# Minibinder variants against Pandoravirus dihydrofolate reductase

The target was dihydrofolate reductase from Pandoravirus.

Target sequence: MTEQNKTVLPLASVTTGPAETGDPVAKPASSAAAQPFSIVVAMTASRAIGRAGKLPWGRLPKEMADFRNLTRTTADPSKTNALIMGRLTFDSLPRRRPLPGRIKVVLTRRPPGADTYPEGVLVASSLDDALNMVAHAEKVFVIGGAKVYADAVVHPACAGIWLTHISDPDYSDADAFFPPLRKDAGFNAPRAVDKPQQECGVSYQRFYQTRRTAHEDK

Starting binder sequence: MSLKDQMVEAFEKEYGGDDKKYSKGLDNIEKLAKKYKDDKEISSLLEDVLDELEDWFLYMHLH

This is the structural model for those sequences.
């Protein structure tokens, strides 16, 4: 009970610009960059990420465990990570209460108050708004779906992509895809972060792609 | 394999293909965790199971 009373309620996604201009707080130039975030995605060579509202490959217990470990682990035990997801992804979840262990942010263009969300779920109208709402999180992850990924890959605060690359099977009936990375998006080549895996008839390997900074690109 | 891991695996096998059954199963585990809140070993186990099943369900619907 006391933990809930000490928890600051999530800041609603509201326009706060006038309040910030009224009492100047010196912001370093680097703080103008939003809270950094990483993308987490599993996709095939053709960039398939979904079929009929679910993963095309179904259950991969080790991959799910790796997703959980990645997104829950903090260096500071007093801090929590945040997950940013689209409304369609959130609507597919059956839960009626906040999930413990990570802050959840739903991206939606619908007006404030147009939909009802469980207590503890944050709602943002843009990726910038979401990042402001979770500035206190240790790590921030964008976890889908396809439209949110499209916004995330071009966002300046995107620090990298945690990629699970499914090399086999090929899922020709997929209907949702990760966007192609444009050459000018500034991502380095993927680096393997685990050895190749095979489970449940699926072959895959996890990679991390860093984003080149403006200083590194030159 | 831990008892938590065994419970998660059994739940996924029984409910993993049916979103409505999955959601009801999570509600039932939540009720059990509340029922046994004074038994720290049992309630901690049930909360760990619930946490992981919620991650599993979230993961399965990333698209």
């Amino acid at each position: 009970m006391t933990e809930q009373n000490k928890t600051v309620l999530p800041l609603a996604s509201v326009t706060t610009g006038p309040a910030e201009t009224g009492d100047p707080v010196a912001k370093p130039a680097s703080s103008a960059a939003a809270q950094p975030f990483s993308i987490v995605v599993a996709m095939t060579a053709s960039r398939a990420i979904g079929r009929a509202g679910k993963l095309p490959w179904g259950r991969l217990p080790k991959e799910m465990a790796d997703f959980r470990n990645l997104t829950r682990t903090t260096a500071d035990p007093s801090k929590t990570n945040a997950l940013i997801m689209g409304r369609l992804t959130f609507d597919s979840l059956p839960r009626r209460r906040p999930l413990p262990g990570r802050i959840k942010v739903v991206l939606t263009r619908r007006p404030p108050g147009a939909d009802t969300y469980p207590e503890g779920v944050l709602v943002a109208s843009s990726l910038d708004d979401a990042l402001n709402m979770v500035a206190h999180a240790e790590k921030v992850f964008v976890i889908g779906g396809a439209k949110v990924y499209a916004d995330a890959v071009v966002h300046p605060a995107c620090a990298g992509i945690w990629l699970t690359h499914i090399s086999d099977p090929d899922y020709s009936d997929a209907d949702a895809f990760f966007p192609p990375l444009r050459k000018d998006a500034g991502f380095n080549a993927p680096r393997a972060v685990d050895k190749p895996q095979q489970e449940c008839g699926v072959s895959y390997q996890r990679f991390y792609q860093t984003r080149r900074t403006a200083h590194e690109d030159k | 394999m831990s008892l938590k891991d065994q419970m998660v695996e059994a739940f996924e096998k029984e409910y993993g293909g049916d979103d409505k059954k999955y959601s009801k199963g999570l509600d039932n585990i939540e009720k059990l965790a509340k029922k046994y809140k004074d038994d720290k070993e049992i309630s901690s186990l049930l909360e760990d199971v619930l946490d992981e099943l919620e991650d599993w369900f979230l993961y399965m619907h990333l698209h």

All structures and outcomes were computed, with binding judged by a prediction model's score for the interface and never measured experimentally.

## 1. L26F+D48P+L62E

The binder mutations L26F+D48P+L62E gave a candidate far inferior by the score to the starting design, which remained the template (the best design so far). The candidate could not be placed reliably on the target. Binder L62 had rested against target F67 and I143, where a charge is probably costly, and proline at position 48 may have disrupted helix 3. Binder L26 had made no consistent contact. The three effects could not be separated.

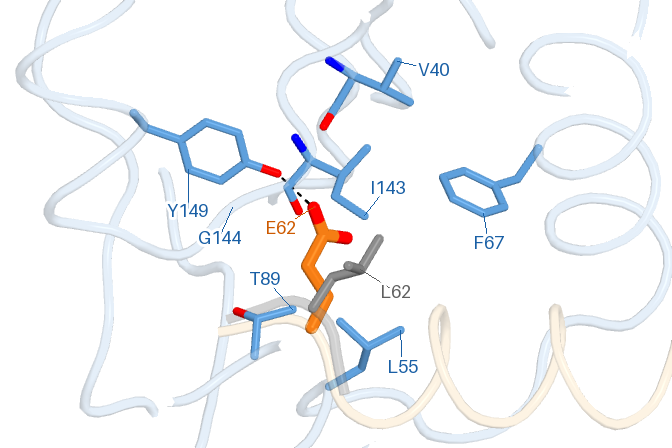
L62E near target F67, I143 and G144, with the old side chain in gray, the new one in orange and target residues in blue. In every panel, a dashed line is a polar contact in that particular model; some don't hold up in repeat predictions, and the text doesn't count them.

## 2. G17K+S23Q+F57M

G17K+S23Q+F57M scored about level with the template, which was kept. Binder F57 had lain against target L93 and P94, whereas M57 only grazed target S92 and L93. Positions 17 and 23 stayed marginal to the interface. The binder's G16 backbone gained a hydrogen bond to target R59, while its E30 lost a salt bridge to target R97, so small gains and losses may have cancelled.

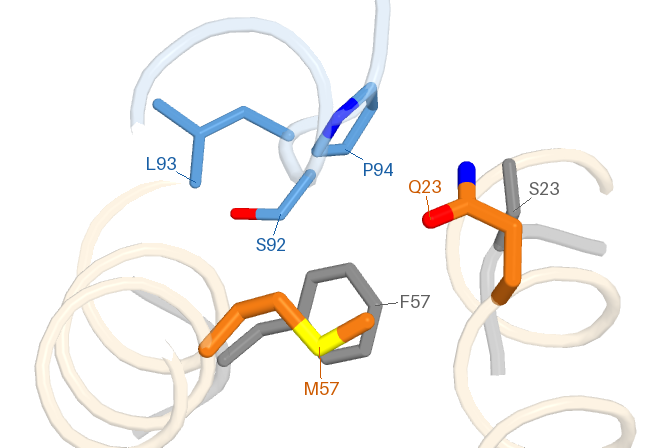
F57M and S23Q beside target S92, L93 and P94.

## 3. D19Y

D19Y was predicted to destabilize the complex and was not retained. In helix 2, binder D19 had formed a salt bridge with target K54, which a neutral tyrosine cannot reproduce. Losing that charge pair is a plausible cause, but the model found no dependable binding arrangement in which to examine the new ring.

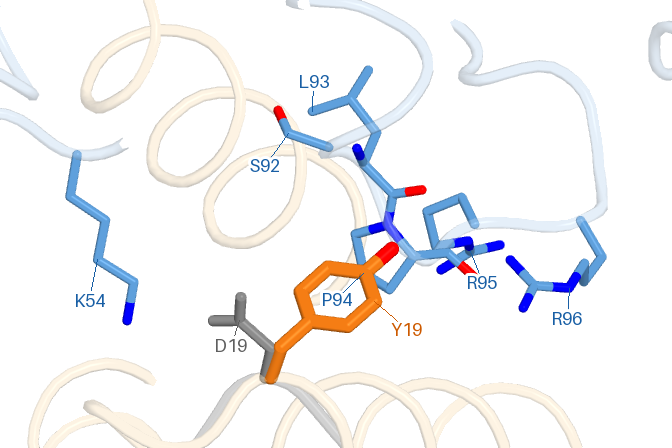
D19Y overlaid on the template's pose, with target K54, S92, P94 and R95.

## 4. E47D+D51E

E47D+D51E left predicted binding essentially unchanged, and the template stood. Both helix 3 mutations preserved the negative charge. Binder E51 kept the salt bridge to target R72 and also reached target L99, which binder D47 now brushed and E54 no longer packed against. Either acid length appeared acceptable here.

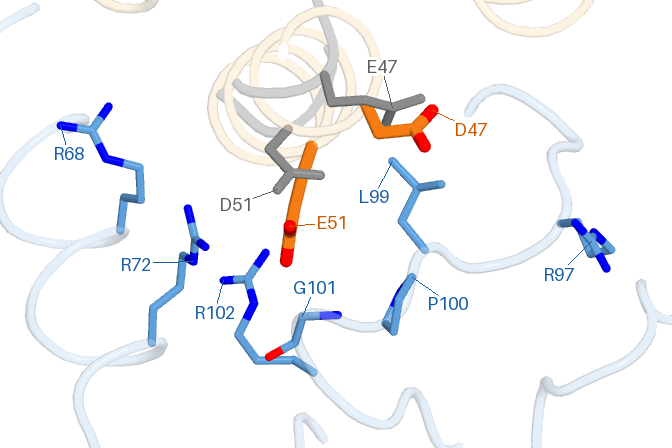
D51E and E47D with target R68, R72 and L99.

## 5. E12Y+L58S

The E12Y+L58S candidate was expected to be a much stronger binder and became the template. In helix 1, Y12 leaned on target R59, which E12 had scarcely reached. In helix 3, S58 gave up leucine's contacts with target F67, L93 and I143, instead touching target L99 and hydrogen bonding to its backbone.

Helix 2 also engaged target R95, through hydrogen bonds from binder S23 and a salt bridge from D27, although some contacts were lost, including that between binder E30 and target R97. The small serine may have let the binder settle differently, but neither mutation was tested alone.

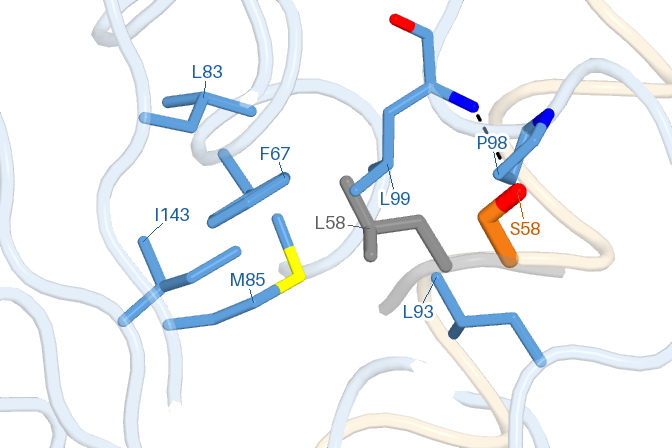
L58S among target F67, L93, L99 and I143.

## 6. D27Y+Y59F+H63L

D27Y+Y59F+H63L was predicted to destabilize the complex greatly and was set aside. Binder Y27 lost the salt bridge to target R95, and binder S23 and L26 also let go of that arginine. F59 preserved the ring's packing but lacked the hydroxyl that had bonded to target E63. At the binder's C-terminus, L63 touched target T89 without the former backbone hydrogen bond. These polar losses probably outweighed new contacts with target R96 and R97.

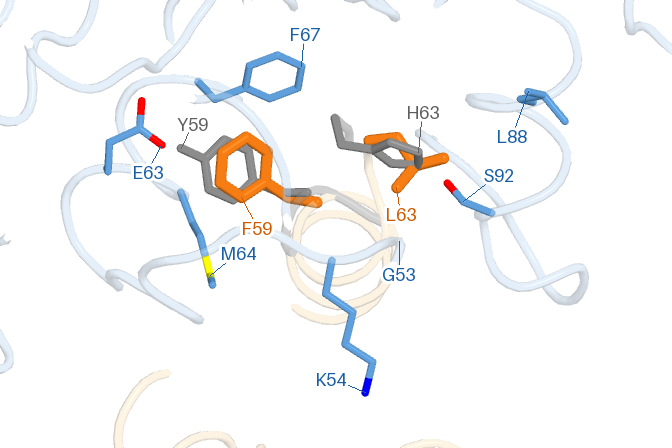
H63L and Y59F with target G53, E63, F67 and L88.

## 7. H61D

H61D was far inferior by the score, leaving the template in place. Binder H61, at the end of helix 3, had contacted target K54, L93 and P94. The aspartate paired with target K54 but lost the proline contact, while binder D19 lost its own bridge to that lysine and S23 its bonds to target R95. The new salt bridge thus seemed to displace an existing one while sacrificing ring packing.

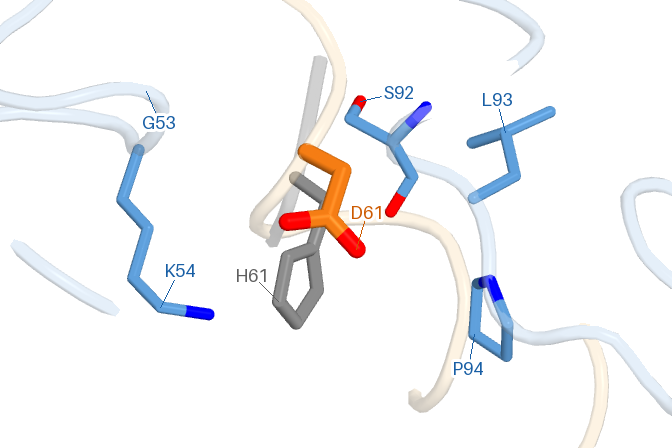
H61D beside target K54, S92, L93 and P94.

## 8. Y12E+H61Y+H63Q

Y12E+H61Y+H63Q was predicted to stabilize the complex, and all three mutations were carried forward. The restored binder E12 formed a salt bridge with target R59. Y61 kept the histidine's contacts and added packing against target S92, while Q63 extended to target G50. No single mutation could be credited. Binder S58 lost its hydrogen bond to target L99, suggesting that neither this bond nor Y12 was essential.

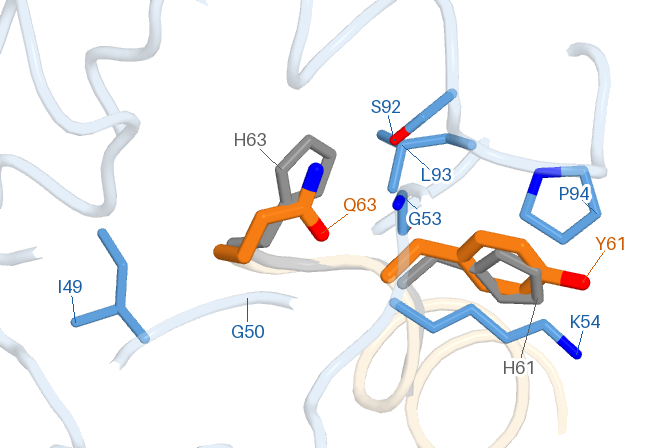
H63Q and H61Y with target G50, G53, K54, S92 and P94.

## 9. W56L+Y59L

By the score, W56L+Y59L was comparable to the template and did not replace it. Both helix 3 leucines still touched target M64, and L59 also held target F67, but their contacts no longer included target L55, P61 or E63. Binder M60 gained packing against target M64. Smaller hydrophobic residues apparently covered enough of this patch.

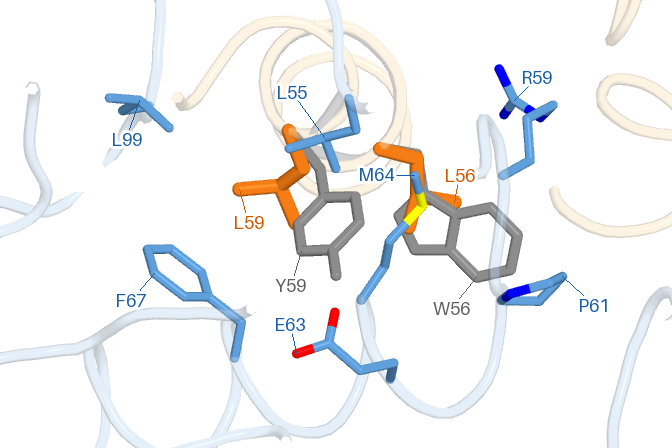
Y59L and W56L against target L55, P61, E63, M64 and F67.

## 10. M60Y+Q63E

With M60Y+Q63E, the candidate was expected to be a much weaker binder and was dropped. No reliable complex emerged. In the template, binder M60 had lain against target R59 and shared a backbone hydrogen bond with target L55, while Q63 sat on target G50 and G53. A rigid ring might disturb that close backbone approach, or an added charge might suit the glycine-rich site poorly.

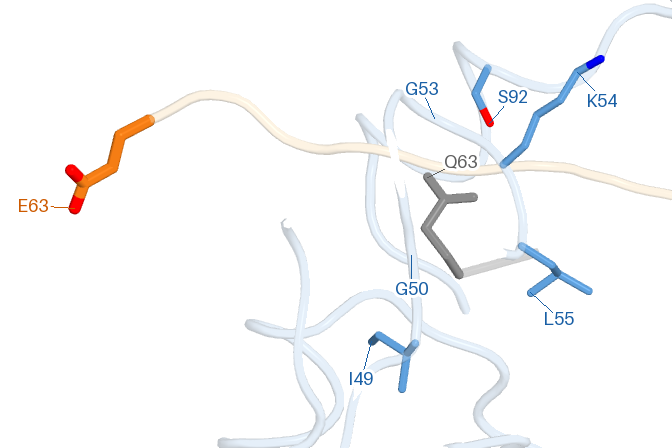
Q63E overlaid on the template's pose, near target G50, G53 and K54.

## 11. E52Q+S58L+Y61W

E52Q+S58L+Y61W was markedly inferior by the score and was not adopted. Binder Q52 still rested on target R68, but L58 had no stable contact where serine had touched target L99, and W61 lost target P94 and the backbone bond to target S92. Binder L62 also left target F67. Extra bulk at positions 58 and 61 may have shifted the end of helix 3.

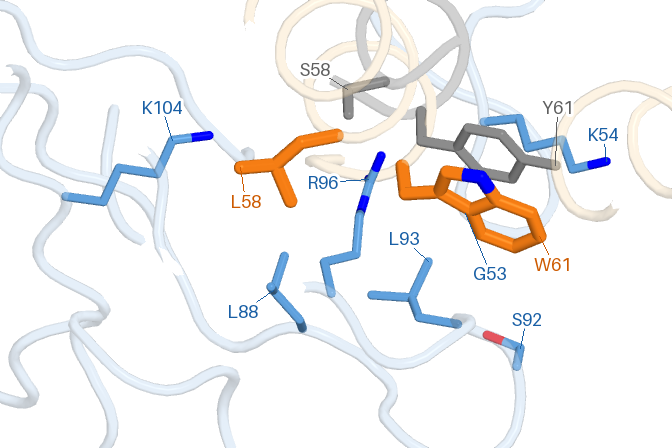
Y61W and S58L with target K54, S92 and L93.

## 12. D51Y+Y59L+L62M

A large destabilization was predicted for D51Y+Y59L+L62M, so the template was unchanged. Binder Y51 traded salt bridges with target R68 and R72 for packing and a hydrogen bond around target P100. M62 merely grazed target L93, whereas leucine had contacted target F67, L99 and I143. Y59L narrowed the packing as before, but its tolerance in candidate 9 pointed toward the other two mutations.

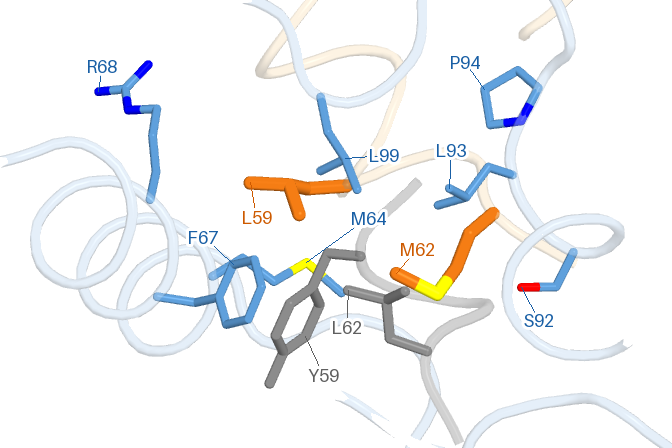
Y59L and L62M near target M64, F67, L93 and L99.

## 13. E52V

E52V was superior by the score and became the template. Binder E52, in helix 3, had lain against target R68 without forming a salt bridge, and valine preserved that packing. Binder Y22 gained a hydrogen bond and packing with target R59, and W56 reached target A65. A compact nonpolar residue may suit the arginine's aliphatic stem better than an unpaired acid does.

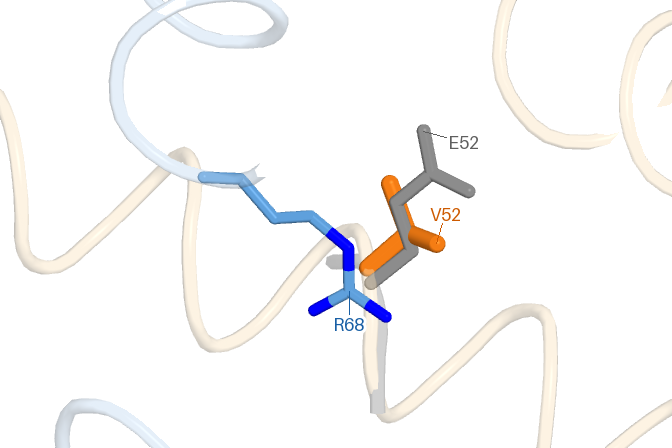
E52V beside target R68.

## 14. W56Y+S58F

W56Y+S58F was expected to yield a weaker binder and was not kept. Binder Y56 lost target P61 but made a backbone hydrogen bond to target R59. F58 spread across target L93, P98 and L99, while binder L62 lost target L99 and S23 lost a hydrogen bond to target R95. As in candidate 11, a larger residue at position 58 may have displaced its neighbors.

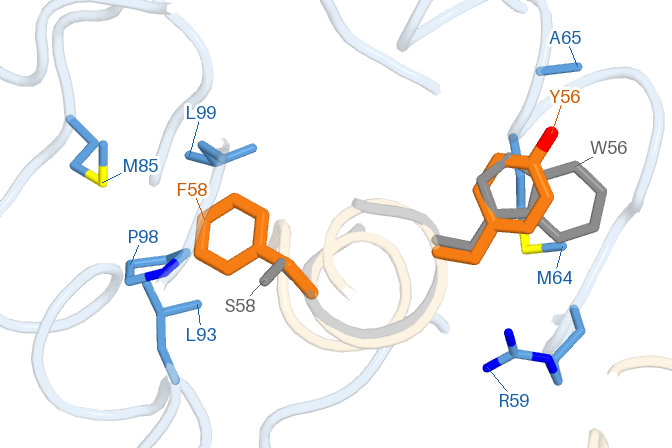
S58F and W56Y with target R59, M64, L93, P98 and L99.

## 15. D51G+L62H+Q63L

The D51G+L62H+Q63L candidate was far inferior by the score, and the template was retained. Glycine removed the salt bridges to target R68 and R72 and may have loosened helix 3. Binder H62 hydrogen bonded to the backbone of target I143 but lost target F67 and L99. L63 exchanged a backbone bond to target T89 for one to target G145. The new bonds apparently could not offset the lost charge pairing and hydrophobic contact.

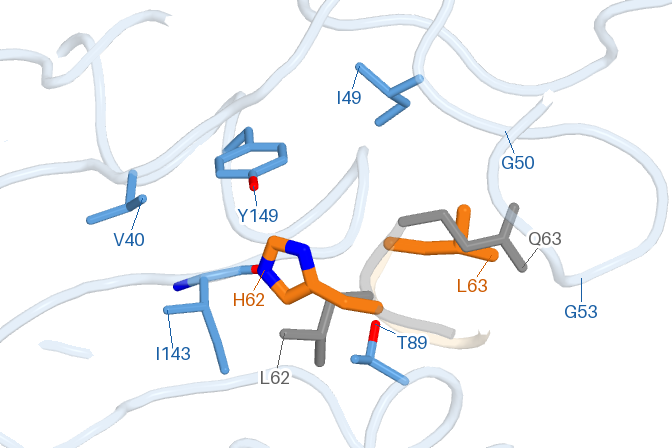
Q63L and L62H among target G50, G53, T89 and I143.

## 16. E30D+E54K+F57N

E30D+E54K+F57N was predicted to destabilize the complex and was not carried forward. Binder E54 and F57 had both contacted target R95, and neither replacement did. K54 also brought a positive charge near target R97. Binder D30 and D27 paired with target R96, but binder S23 and L26 released target R95. Dismantling the cluster around that arginine was a likely cause.

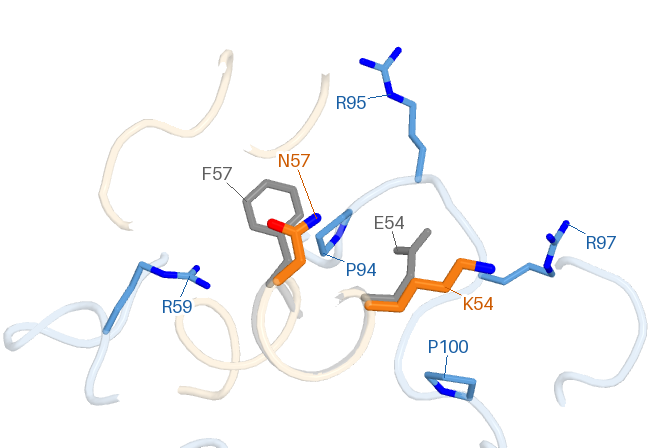
E54K and F57N near target P94, R95, R97 and P100.

## 17. V52L+Y59L+L62F

Much weaker binding was expected from V52L+Y59L+L62F, and the template stood. Binder L52 still touched target R68, and F62 kept leucine's partners while adding target L93. L59 lost target L55 and E63, and binder D51 lost its salt bridge to target R68. The contacts did not readily explain so large a drop, given the earlier tolerance of Y59L, although crowding at position 52 or 62 was possible.

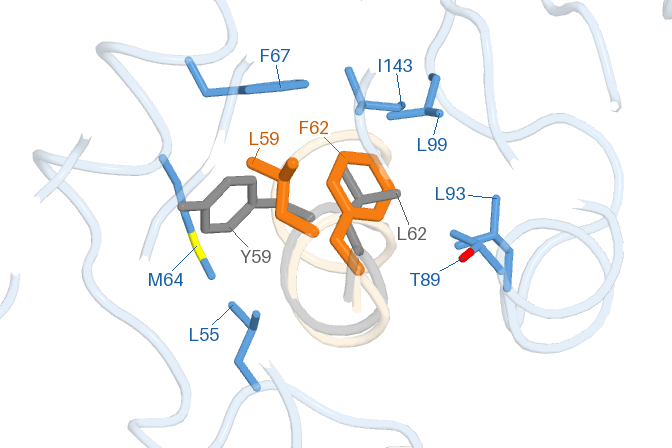
L62F and Y59L with target M64, F67, L93, L99 and I143.

## 18. W56Q+Y61F+Q63Y

W56Q+Y61F+Q63Y was inferior by the score and did not replace the template. Binder Q56 held target M64 but lost target P61 and A65, and F61 no longer packed against target S92 and L93. Y63 added a contact with target K54. Thinner packing at positions 56 and 61 may have outweighed that addition.

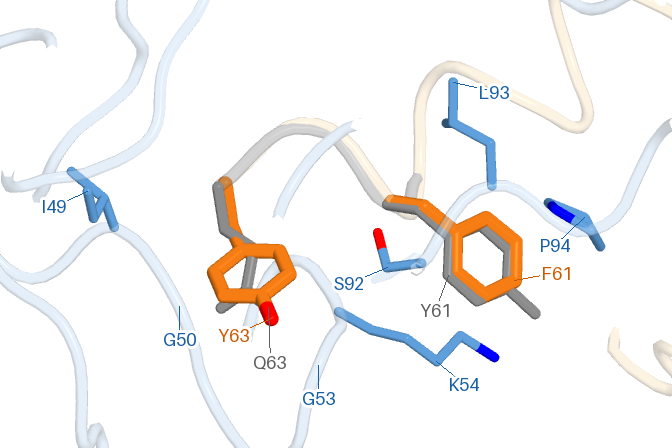
Q63Y and Y61F beside target G50, G53, K54, S92 and P94.

## Best design and target preferences

Candidate 13 ranked highest overall. It differed from the starting design by E52V+L58S+H61Y+H63Q, was far superior to it by the score and had a confidently predicted interface.

Final binder sequence: MSLKDQMVEAFEKEYGGDDKKYSKGLDNIEKLAKKYKDDKEISSLLEDVLDVLEDWFSYMYLQ

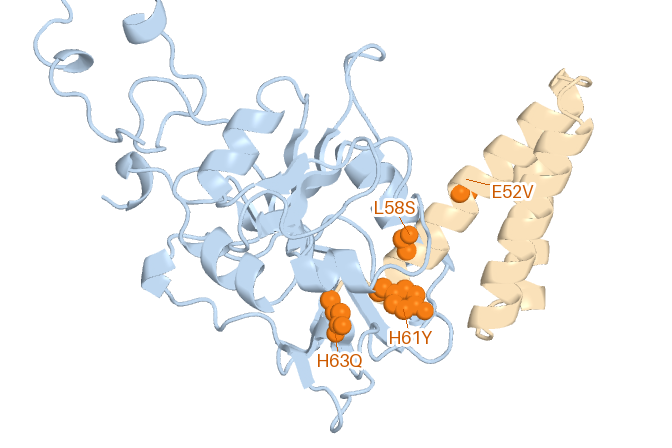
The whole final complex, with the target in pale blue, the binder in pale orange and side chains that differ from the start as orange spheres.

The predictions favored a binder that laid the end of helix 3 against the target's hydrophobic residues. Leucine at binder position 62 met target F67, L99 and I143, and every candidate that replaced it fared far worse, although each carried other mutations. Positions 56 and 59 covered target M64 and accepted either their aromatic residues or a pair of leucines. At position 61, tyrosine or histidine suited the surface formed by target K54 and S92 to P94, while binder M60 and Q63 supplied backbone hydrogen bonds. Compact residues were favored nearby: valine at position 52, supported by a single mutation, and serine at 58, inferred from combinations.

Around this core, the predictions favored acids facing the target's basic residues. Binder D19 paired with target K54, binder D27 and E54 with target R95, binder D51 with target R68 and R72, and binder D55, which was never varied, with target R68 and R102. The changes they disfavored were removal of the acids at 19, 27, 51 or 54, aspartate at 61, bulk at 58 and replacement of leucine at 62. Of these, only D19Y and H61D were tested alone.